# Mutating a nanobody against an archaeal dihydroneopterin aldolase

Target, dihydroneopterin aldolase (possibly a single domain): MKLNEIELKAKKYFFKDVTDRDRAIFEGAITLGAIFHQYVGTPIKNDLKILEALEKSIELTMSCQPYIEKVEAKIISSKLKSGEHSYDYSELKGENLVIKVVSKYGKVRVHSGIKYIPELDFPLMYIESIEE

Starting binder, a 121-residue nanobody: QWQLVESGGGLVQAGGSLRLSCTASGFASPPLLMAWYRQTAGNEREWVAFIAINGAAEYAKSVKGRFTISRDNAKNTVYLQMNSLKPEDTAVYYCATLGRPVETGILDLYWGQGTPVTVSS

Predicted complex (target, then binder):
């Protein structure tokens, strides 16, 4: 079933006053949540090639989500345990993720992301900007 | 025990084509990412192409438009179709997979033994 066919049939399930802006935000938020919950907790080594492979896996997989134009992923290695041999694993945490998502519905684009905010000691999911 | 088995390397003239394949076994599920890297003498391995579990692919600038990566999740096999080969493509090509072996469950980048490719002028 094509996405256009699904969208046409699905629209009646959304509240009548949902705007393109609301929908673009919603789709971006789904993607941020999916990234966070799929990858946080993963044991990983602080190795450049492993981190690059994981970043690309996130970007390629999540850019195929409905209404997602672009996903950029960066894993902050300075907060991971320094590996010396194959035995040194750290659990990937929200604070290690820098994610940027561009979602689009109709003419509305939403830029959203995940970023660790040192002042809050928290890996914040947030809306960066909205282009109407 | 996990295993990555590459094949398809060899000698080819410039402008020619080769198809590499790599079969993964011993992983709990289809790998999150399968990849091809290559290495020339005296240099570090460099990325050539990535393909995610959903078939989405990305290529290094030097091979984009000439190489095509694909995967068959039912066979846990990744392919690299290399067209319009140049002498600078001469390298040992390594299959790599971001995956979790059944025995350990550790997400890591696992490597094959490599398959040599030589492109003569």
């Amino acid at each position: 079933m094509k996405l256009n066919e699904i969208e046409l049939k699905a629209k009646k399930y959304f509240f009548k006053d949902v705007t393109d802006r609301d929908r673009a935000i919603f789709e971006g938020a789904i993607t941020l949540g999916a990234i966070f919950h799929q990858y946080v907790g993963t044991p990983i080594k602080n190795d450049l090639k492993i981190l690059e492979a994981l970043e690309k896996s996130i970007e390629l997989t999540m850019s195929c989500q409905p209404y997602i134009e672009k996903v950029e992923a960066k894993i902050i290695s300075s907060k991971l345990k320094s590996g010396e041999h194959s035995y040194d694993y750290s659990e990937l945490k929200g604070e290690n993720l820098v994610i940027k998502v561009v979602s689009k519905y109709g003419k509305v684009r939403v830029h959203s992301g995940i970023k660790y905010i040192p002042e809050l000691d928290f890996p914040l999911m947030y809306i960066e900007s909205i282009e109407e | 025990q996990w295993q990555l088995v590459e094949s398809g390397g060899g000698l080819v003239q410039a402008g020619g084509s080769l198809r590499l394949s790599c079969t993964a076994s011993g992983f709990a599920s289809p790998p999150l990412l399968m990849a091809w890297y290559r290495q020339t003498a005296g240099n570090e391995r460099e990325w050539v192409a990535f393909i995610a579990i959903n078939g989405a692919a990305e290529y290094a600038k030097s091979v984009k438009g000439r190489f095509t990566i694909s995967r068959d999740n039912a066979k846990n096999t990744v392919y690299l179709q290399m067209n319009s080969l140049k002498p600078e493509d001469t390298a040992v090509y390594y299959c790599a997979t971001l995956g979790r072996p059944v025995e350990t469950g550790i997400l890591d980048l696992y490597w094959g033994q490599g398959t040599p490719v030589t492109v003569s002028s």

Numbering is sequential along each chain, not by an antibody scheme. The target site combines a helical face running from K49 to C64, a strand at T42 to I44, and the loop residues K45 and Y89. The binder's CDR1 and CDR2 lie against the helix, while CDR3 spans helix, strand and loops.

All structures and effects here are computed predictions, not measurements. Each round mutates the best design so far, called the parent.

## Round 1: A52F, L107T

The predicted interaction between the target and the A52F/L107T variant suffers badly. In the parent, binder A52 in CDR2 rests on target L60, and binder L107 in CDR3 on target T42. The variant has no reliable placement. Phenylalanine may crowd the helix, or threonine may offer the strand too little nonpolar surface.

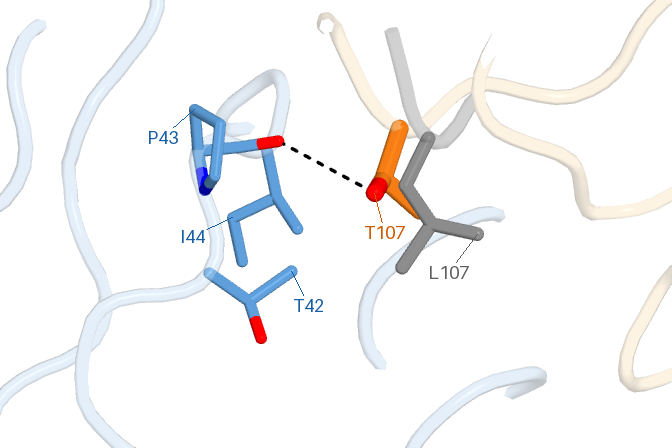
L107T beside target T42, P43 and I44, with the old side chain gray, the new one orange and target residues blue. Throughout, dashed lines are the polar contacts of just the one model drawn; the description keeps to bonds found in a majority of the models.

## Round 2: R100M, G105L

Predicted affinity for the R100M/G105L variant stays about the same. Binder R100 only grazes target T42 and P43, and binder G105 has no stable contact. Both replacements merely brush target P43, so the added hydrophobic surface probably remains exposed. Contacts shift elsewhere without net benefit, and the parent stays.

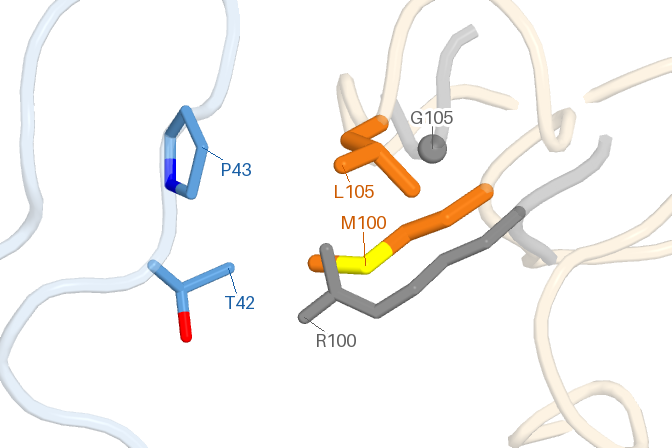
R100M and G105L near target T42 and P43.

## Round 3: L33Y, I106V

In this binder, L33Y with I106V sharply reduces predicted binding. The parent's L33 in CDR1 sits against target A53 and S57, and its I106 against target Y89. Tyrosine may be too bulky so close to the helix, but the variant's position is uncertain and this round cannot separate the two mutations.

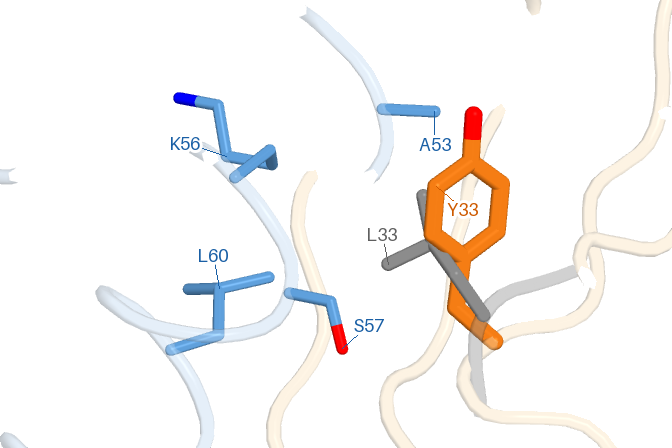
L33Y with target A53, K56, S57 and L60.

## Round 4: L98S, L109P

This round tries L98S and L109P; modelled binding drops steeply. In the parent, L98 covers target A53 and L54, and L109 covers target K49, I50 and A53. No dependable complex emerges. Serine gives up nonpolar bulk and proline constrains the backbone, so either could loosen CDR3 from the helix.

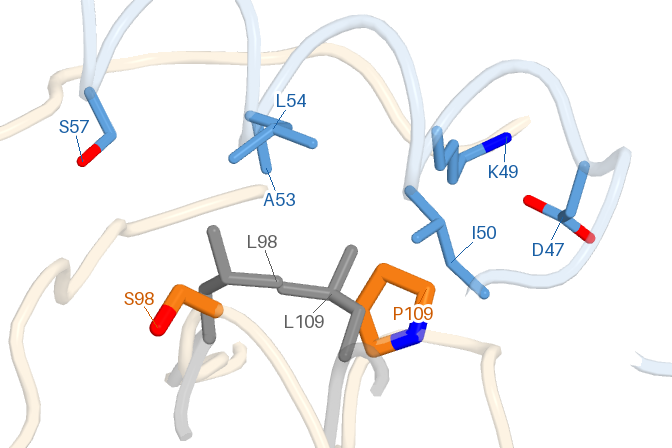
L98S and L109P laid onto the parent's pose, with target D47, K49, I50, A53, L54 and S57.

## Round 5: N54S, L109F

The predicted affinity conferred by N54S and L109F roughly equals that of the parent. Where binder N54 only skims the helix, serine hydrogen-bonds to the backbone of target L60 and lies against target T61 and C64. Binder F109, however, keeps only target A53 among the leucine's partners. Gains and losses here and elsewhere may cancel, and neither mutation is kept.

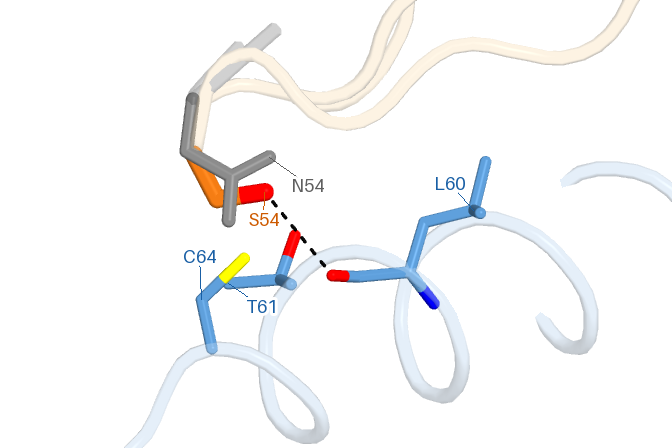
N54S with target L60, T61 and C64.

## Round 6: G99A, I106V

With G99A and I106V introduced, predicted affinity rises, and the variant becomes the parent. Binder V106 retains target Y89 and adds target P43 and I44. Its neighbor L107 gains a backbone-to-backbone hydrogen bond with target P43 and reaches target L54.

Binder position 99 makes no lasting contact before or after. Alanine may stiffen CDR3, or the shorter valine may let it settle against the strand. The result also points to L33Y as the likelier problem in round 3.

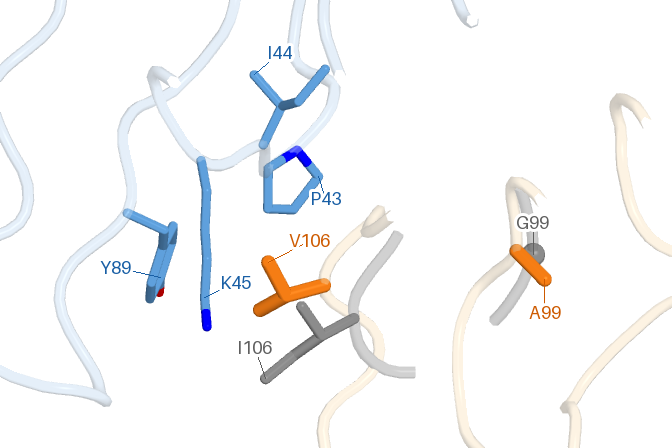
I106V and G99A with target P43, I44, K45 and Y89.

## Round 7: A52Q, A57S, E58T, R100Q

The modelled interaction between the target and the A52Q/A57S/E58T/R100Q variant benefits, and all four mutations carry forward. Binder Q52 keeps alanine's contact with target L60 and adds hydrogen bonds to target T61 and to the side chain and backbone of target S57. A flexible amide plausibly suits these hydroxyls better than the phenylalanine of round 1.

E58T trades a salt bridge with target K56 for contact with target L60, while binder S57 and Q100 remain peripheral. Elsewhere, the binder's framework E44 gains a salt bridge with target K49. Q52 offers the clearest explanation, but its effect is not isolated.

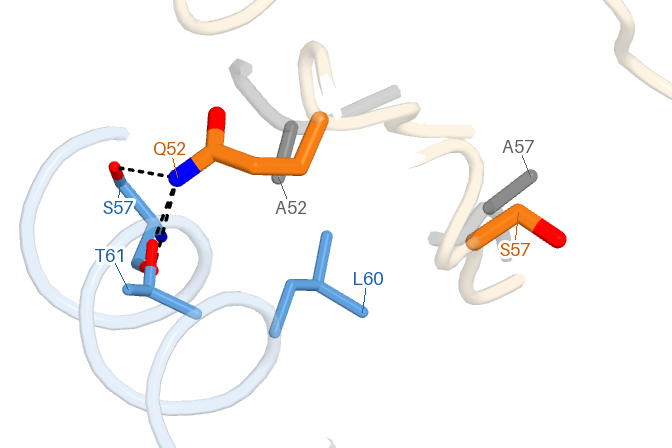
A52Q and A57S with target S57, L60 and T61.

## Round 8: L107I, L109H

Predicted affinity for the L107I/L109H variant goes far down, leaving no credible binding arrangement. The parent's L107 nestles among target T42, I44 and L54, and its L109 leans on target K49. Isoleucine branches nearer the backbone and could disturb the hydrogen bond to target P43. Histidine may be too polar to replace leucine along the lysine's carbon chain.

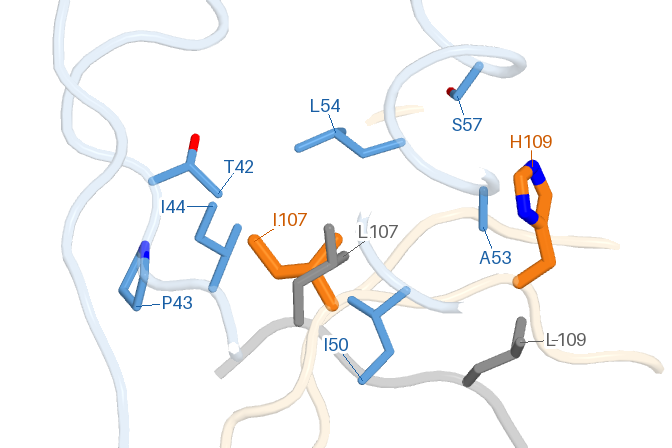
L107I and L109H with target T42, P43, I44, I50, A53, L54 and S57.

## Round 9: S57G, D108G

In this binder, S57G with D108G greatly reduces expected binding. Binder S57 hardly meets target L60, whereas binder D108 forms a salt bridge with target K45. The variant cannot be placed reliably. Losing that charge pair is a plausible cause, though two new glycines could also slacken the loops.

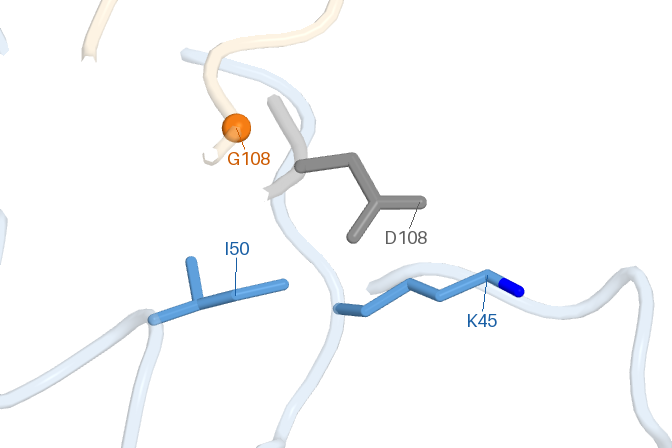
D108G with target K45 and I50.

## Round 10: L33K, L107D

This round tries L33K and L107D; computed binding falls heavily, with no trustworthy pose. Binder L33 faces target A53 and S57, and binder L107 fills the patch around target I44 and L54. Both mutations put charges where leucines were packed, probably at a high cost in lost hydration.

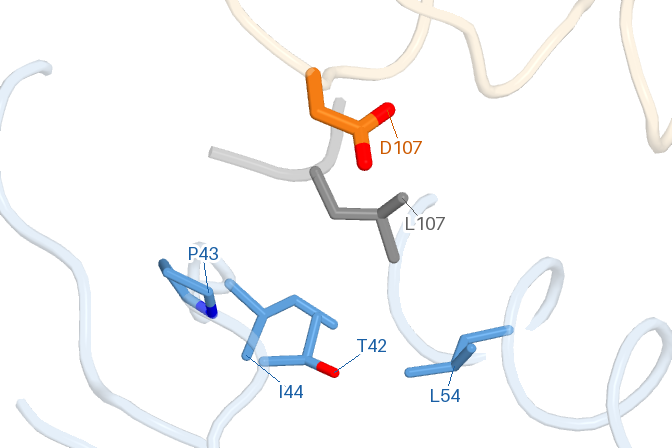
L107D laid onto the parent's pose, with target T42, P43, I44 and L54.

## Round 11: N54M, G105L

The predicted affinity conferred by N54M and G105L trails far behind the parent's. Binder M54 loses asparagine's faint contact with target L60, T61 and C64, while binder position 105 still just grazes target P43. More tellingly, binder Q52 loses its hydrogen bonds to target S57 and T61. G105L is tolerated in round 2, albeit in another background, so methionine may be unsettling CDR2.

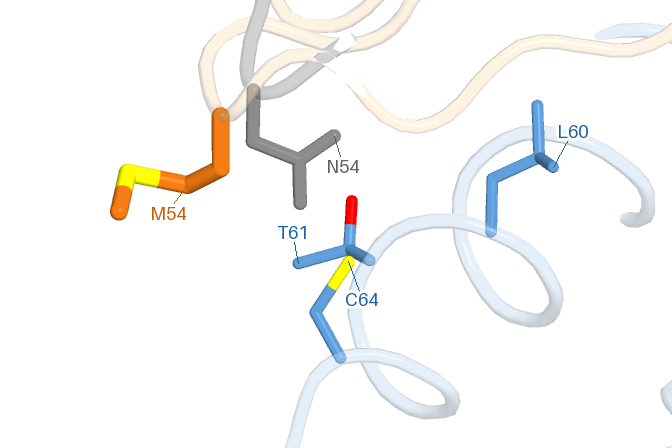
N54M with target L60, T61 and C64.

## Round 12: F50L, L98I

With F50L and L98I introduced, predicted affinity falls sharply. The parent's F50 lies over target A53 and K56, and its L98 over target A53 and L54. Both replacements are hydrophobic, yet no convincing complex results. Shape therefore seems to matter at one or both positions.

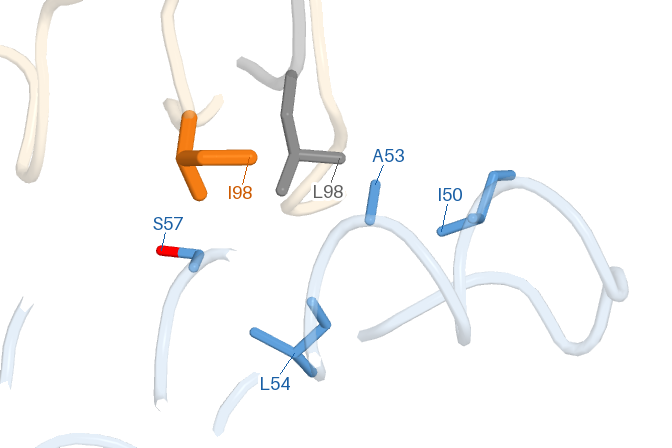
L98I with target I50, A53, L54 and S57.

## Round 13: L33K, F50T, A56Y, L107R

The computed interaction between the target and the L33K/F50T/A56Y/L107R variant suffers severely, and its geometry is unresolved. Charges again replace the binder's packed L33 and L107. Threonine removes the ring over target A53 and K56, and tyrosine adds bulk where alanine meets target L60. Any of these could be responsible.

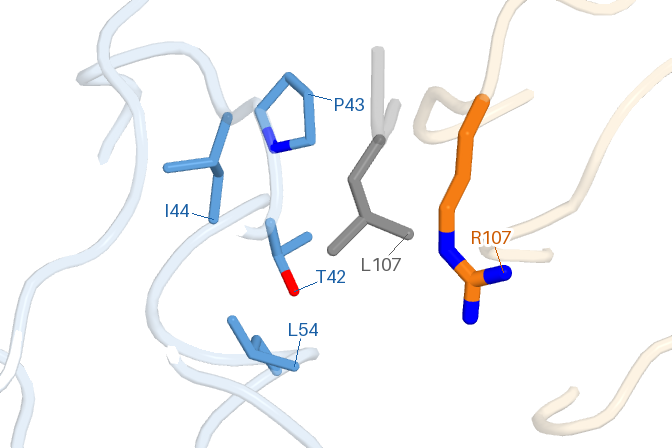
L107R laid onto the parent's pose, with target T42, P43, I44 and L54.

## Round 14: Q100R, P101S

Predicted affinity for the Q100R/P101S variant goes up, making it the parent. The restored binder R100 only brushes target T42 and P43, just as glutamine does, and binder position 101 has no persistent contact either way. The contacts do not explain the gain, although removing proline might let CDR3 relax.

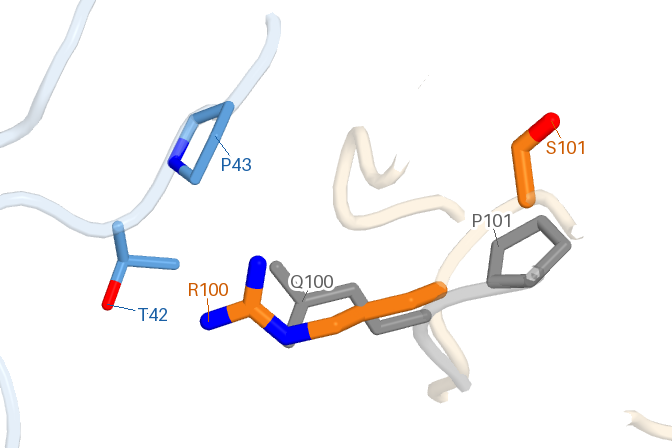
Q100R and P101S near target T42 and P43.

## Round 15: L98D, V106I

In this binder, L98D with V106I strongly reduces modelled binding, and no reliable pose remains. The parent's V106 touches target P43, I44, K45 and Y89, but the starting design accommodates isoleucine there. Suspicion thus falls more on L98D, which would press a charge against the nonpolar target A53 and L54.

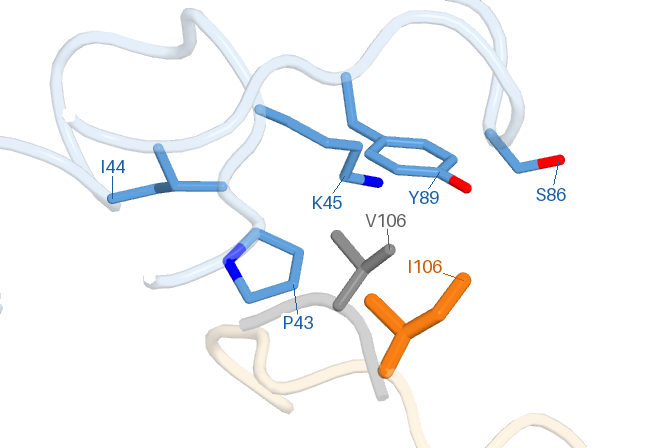
V106I laid onto the parent's pose, with target P43, I44, K45, S86 and Y89.

## Round 16: R100Y, L109Y

This round tries R100Y and L109Y; predicted binding drops a long way. Binder position 100 stays marginal, while binder Y109 keeps target K49 and A53 but loses target I50. The binder's framework also lets go: E44 loses its salt bridge to target K49, and W47 its hydrogen bond to target E52 and contact with target K56. A larger ring at 109 might displace the framework, but phenylalanine is tolerated in round 5, so the hydroxyl, the different parent or R100Y may matter.

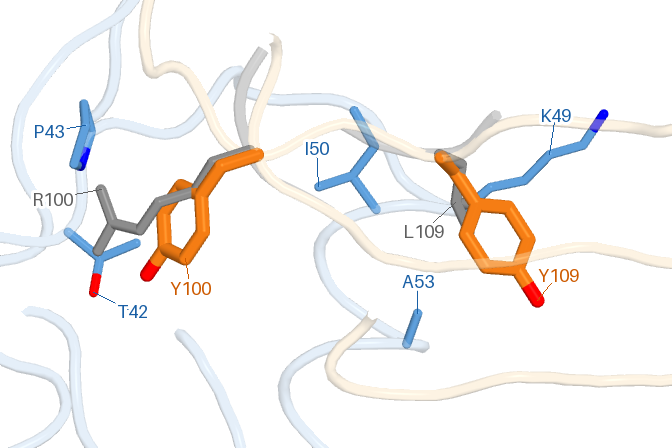
L109Y and R100Y with target T42, P43, K49, I50 and A53.

## The resulting design

The best design comes from round 14. It carries A52Q, A57S, E58T, G99A, P101S and I106V, and is predicted to bind far better than the start, with a confidently modelled interface.

Final sequence: QWQLVESGGGLVQAGGSLRLSCTASGFASPPLLMAWYRQTAGNEREWVAFIQINGASTYAKSVKGRFTISRDNAKNTVYLQMNSLKPEDTAVYYCATLARSVETGVLDLYWGQGTPVTVSS

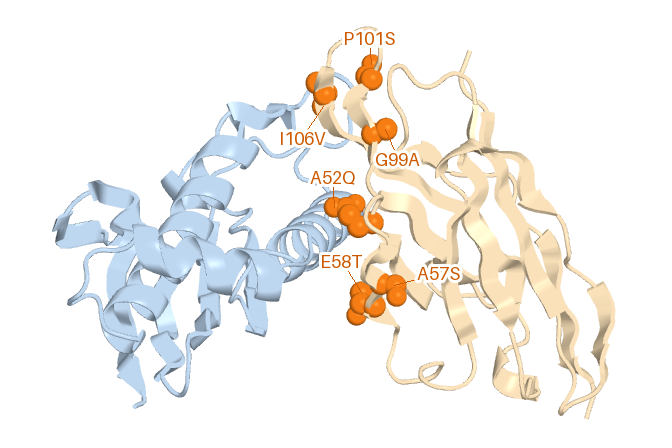
The final complex, with the target pale blue, the binder pale orange and side chains that differ from the start as orange spheres.

## What this target wants

The predictions favor a closely fitted hydrophobic core, with binder L33, F50, L98 and L109 surrounding target A53. Along the target strand they favor a compact valine at binder 106 and leucine at 107, whose backbone bonds to target P43.

Around this core, they favor an amide at binder 52 for target S57 and T61, and small side chains at binder 56 and 58 against target L60. Acidic binder E44 and D108 pair with target K49 and K45 respectively, and the framework's W47 and W111 rest on the helix.

The predictions disfavor variants that put charges in the core, reshape its side chains, remove D108 or disrupt Q52's hydrogen bonds, and extra hydrophobic bulk at binder 100 or 105 shows no benefit. Because every round combines mutations, these preferences for individual positions remain inferences.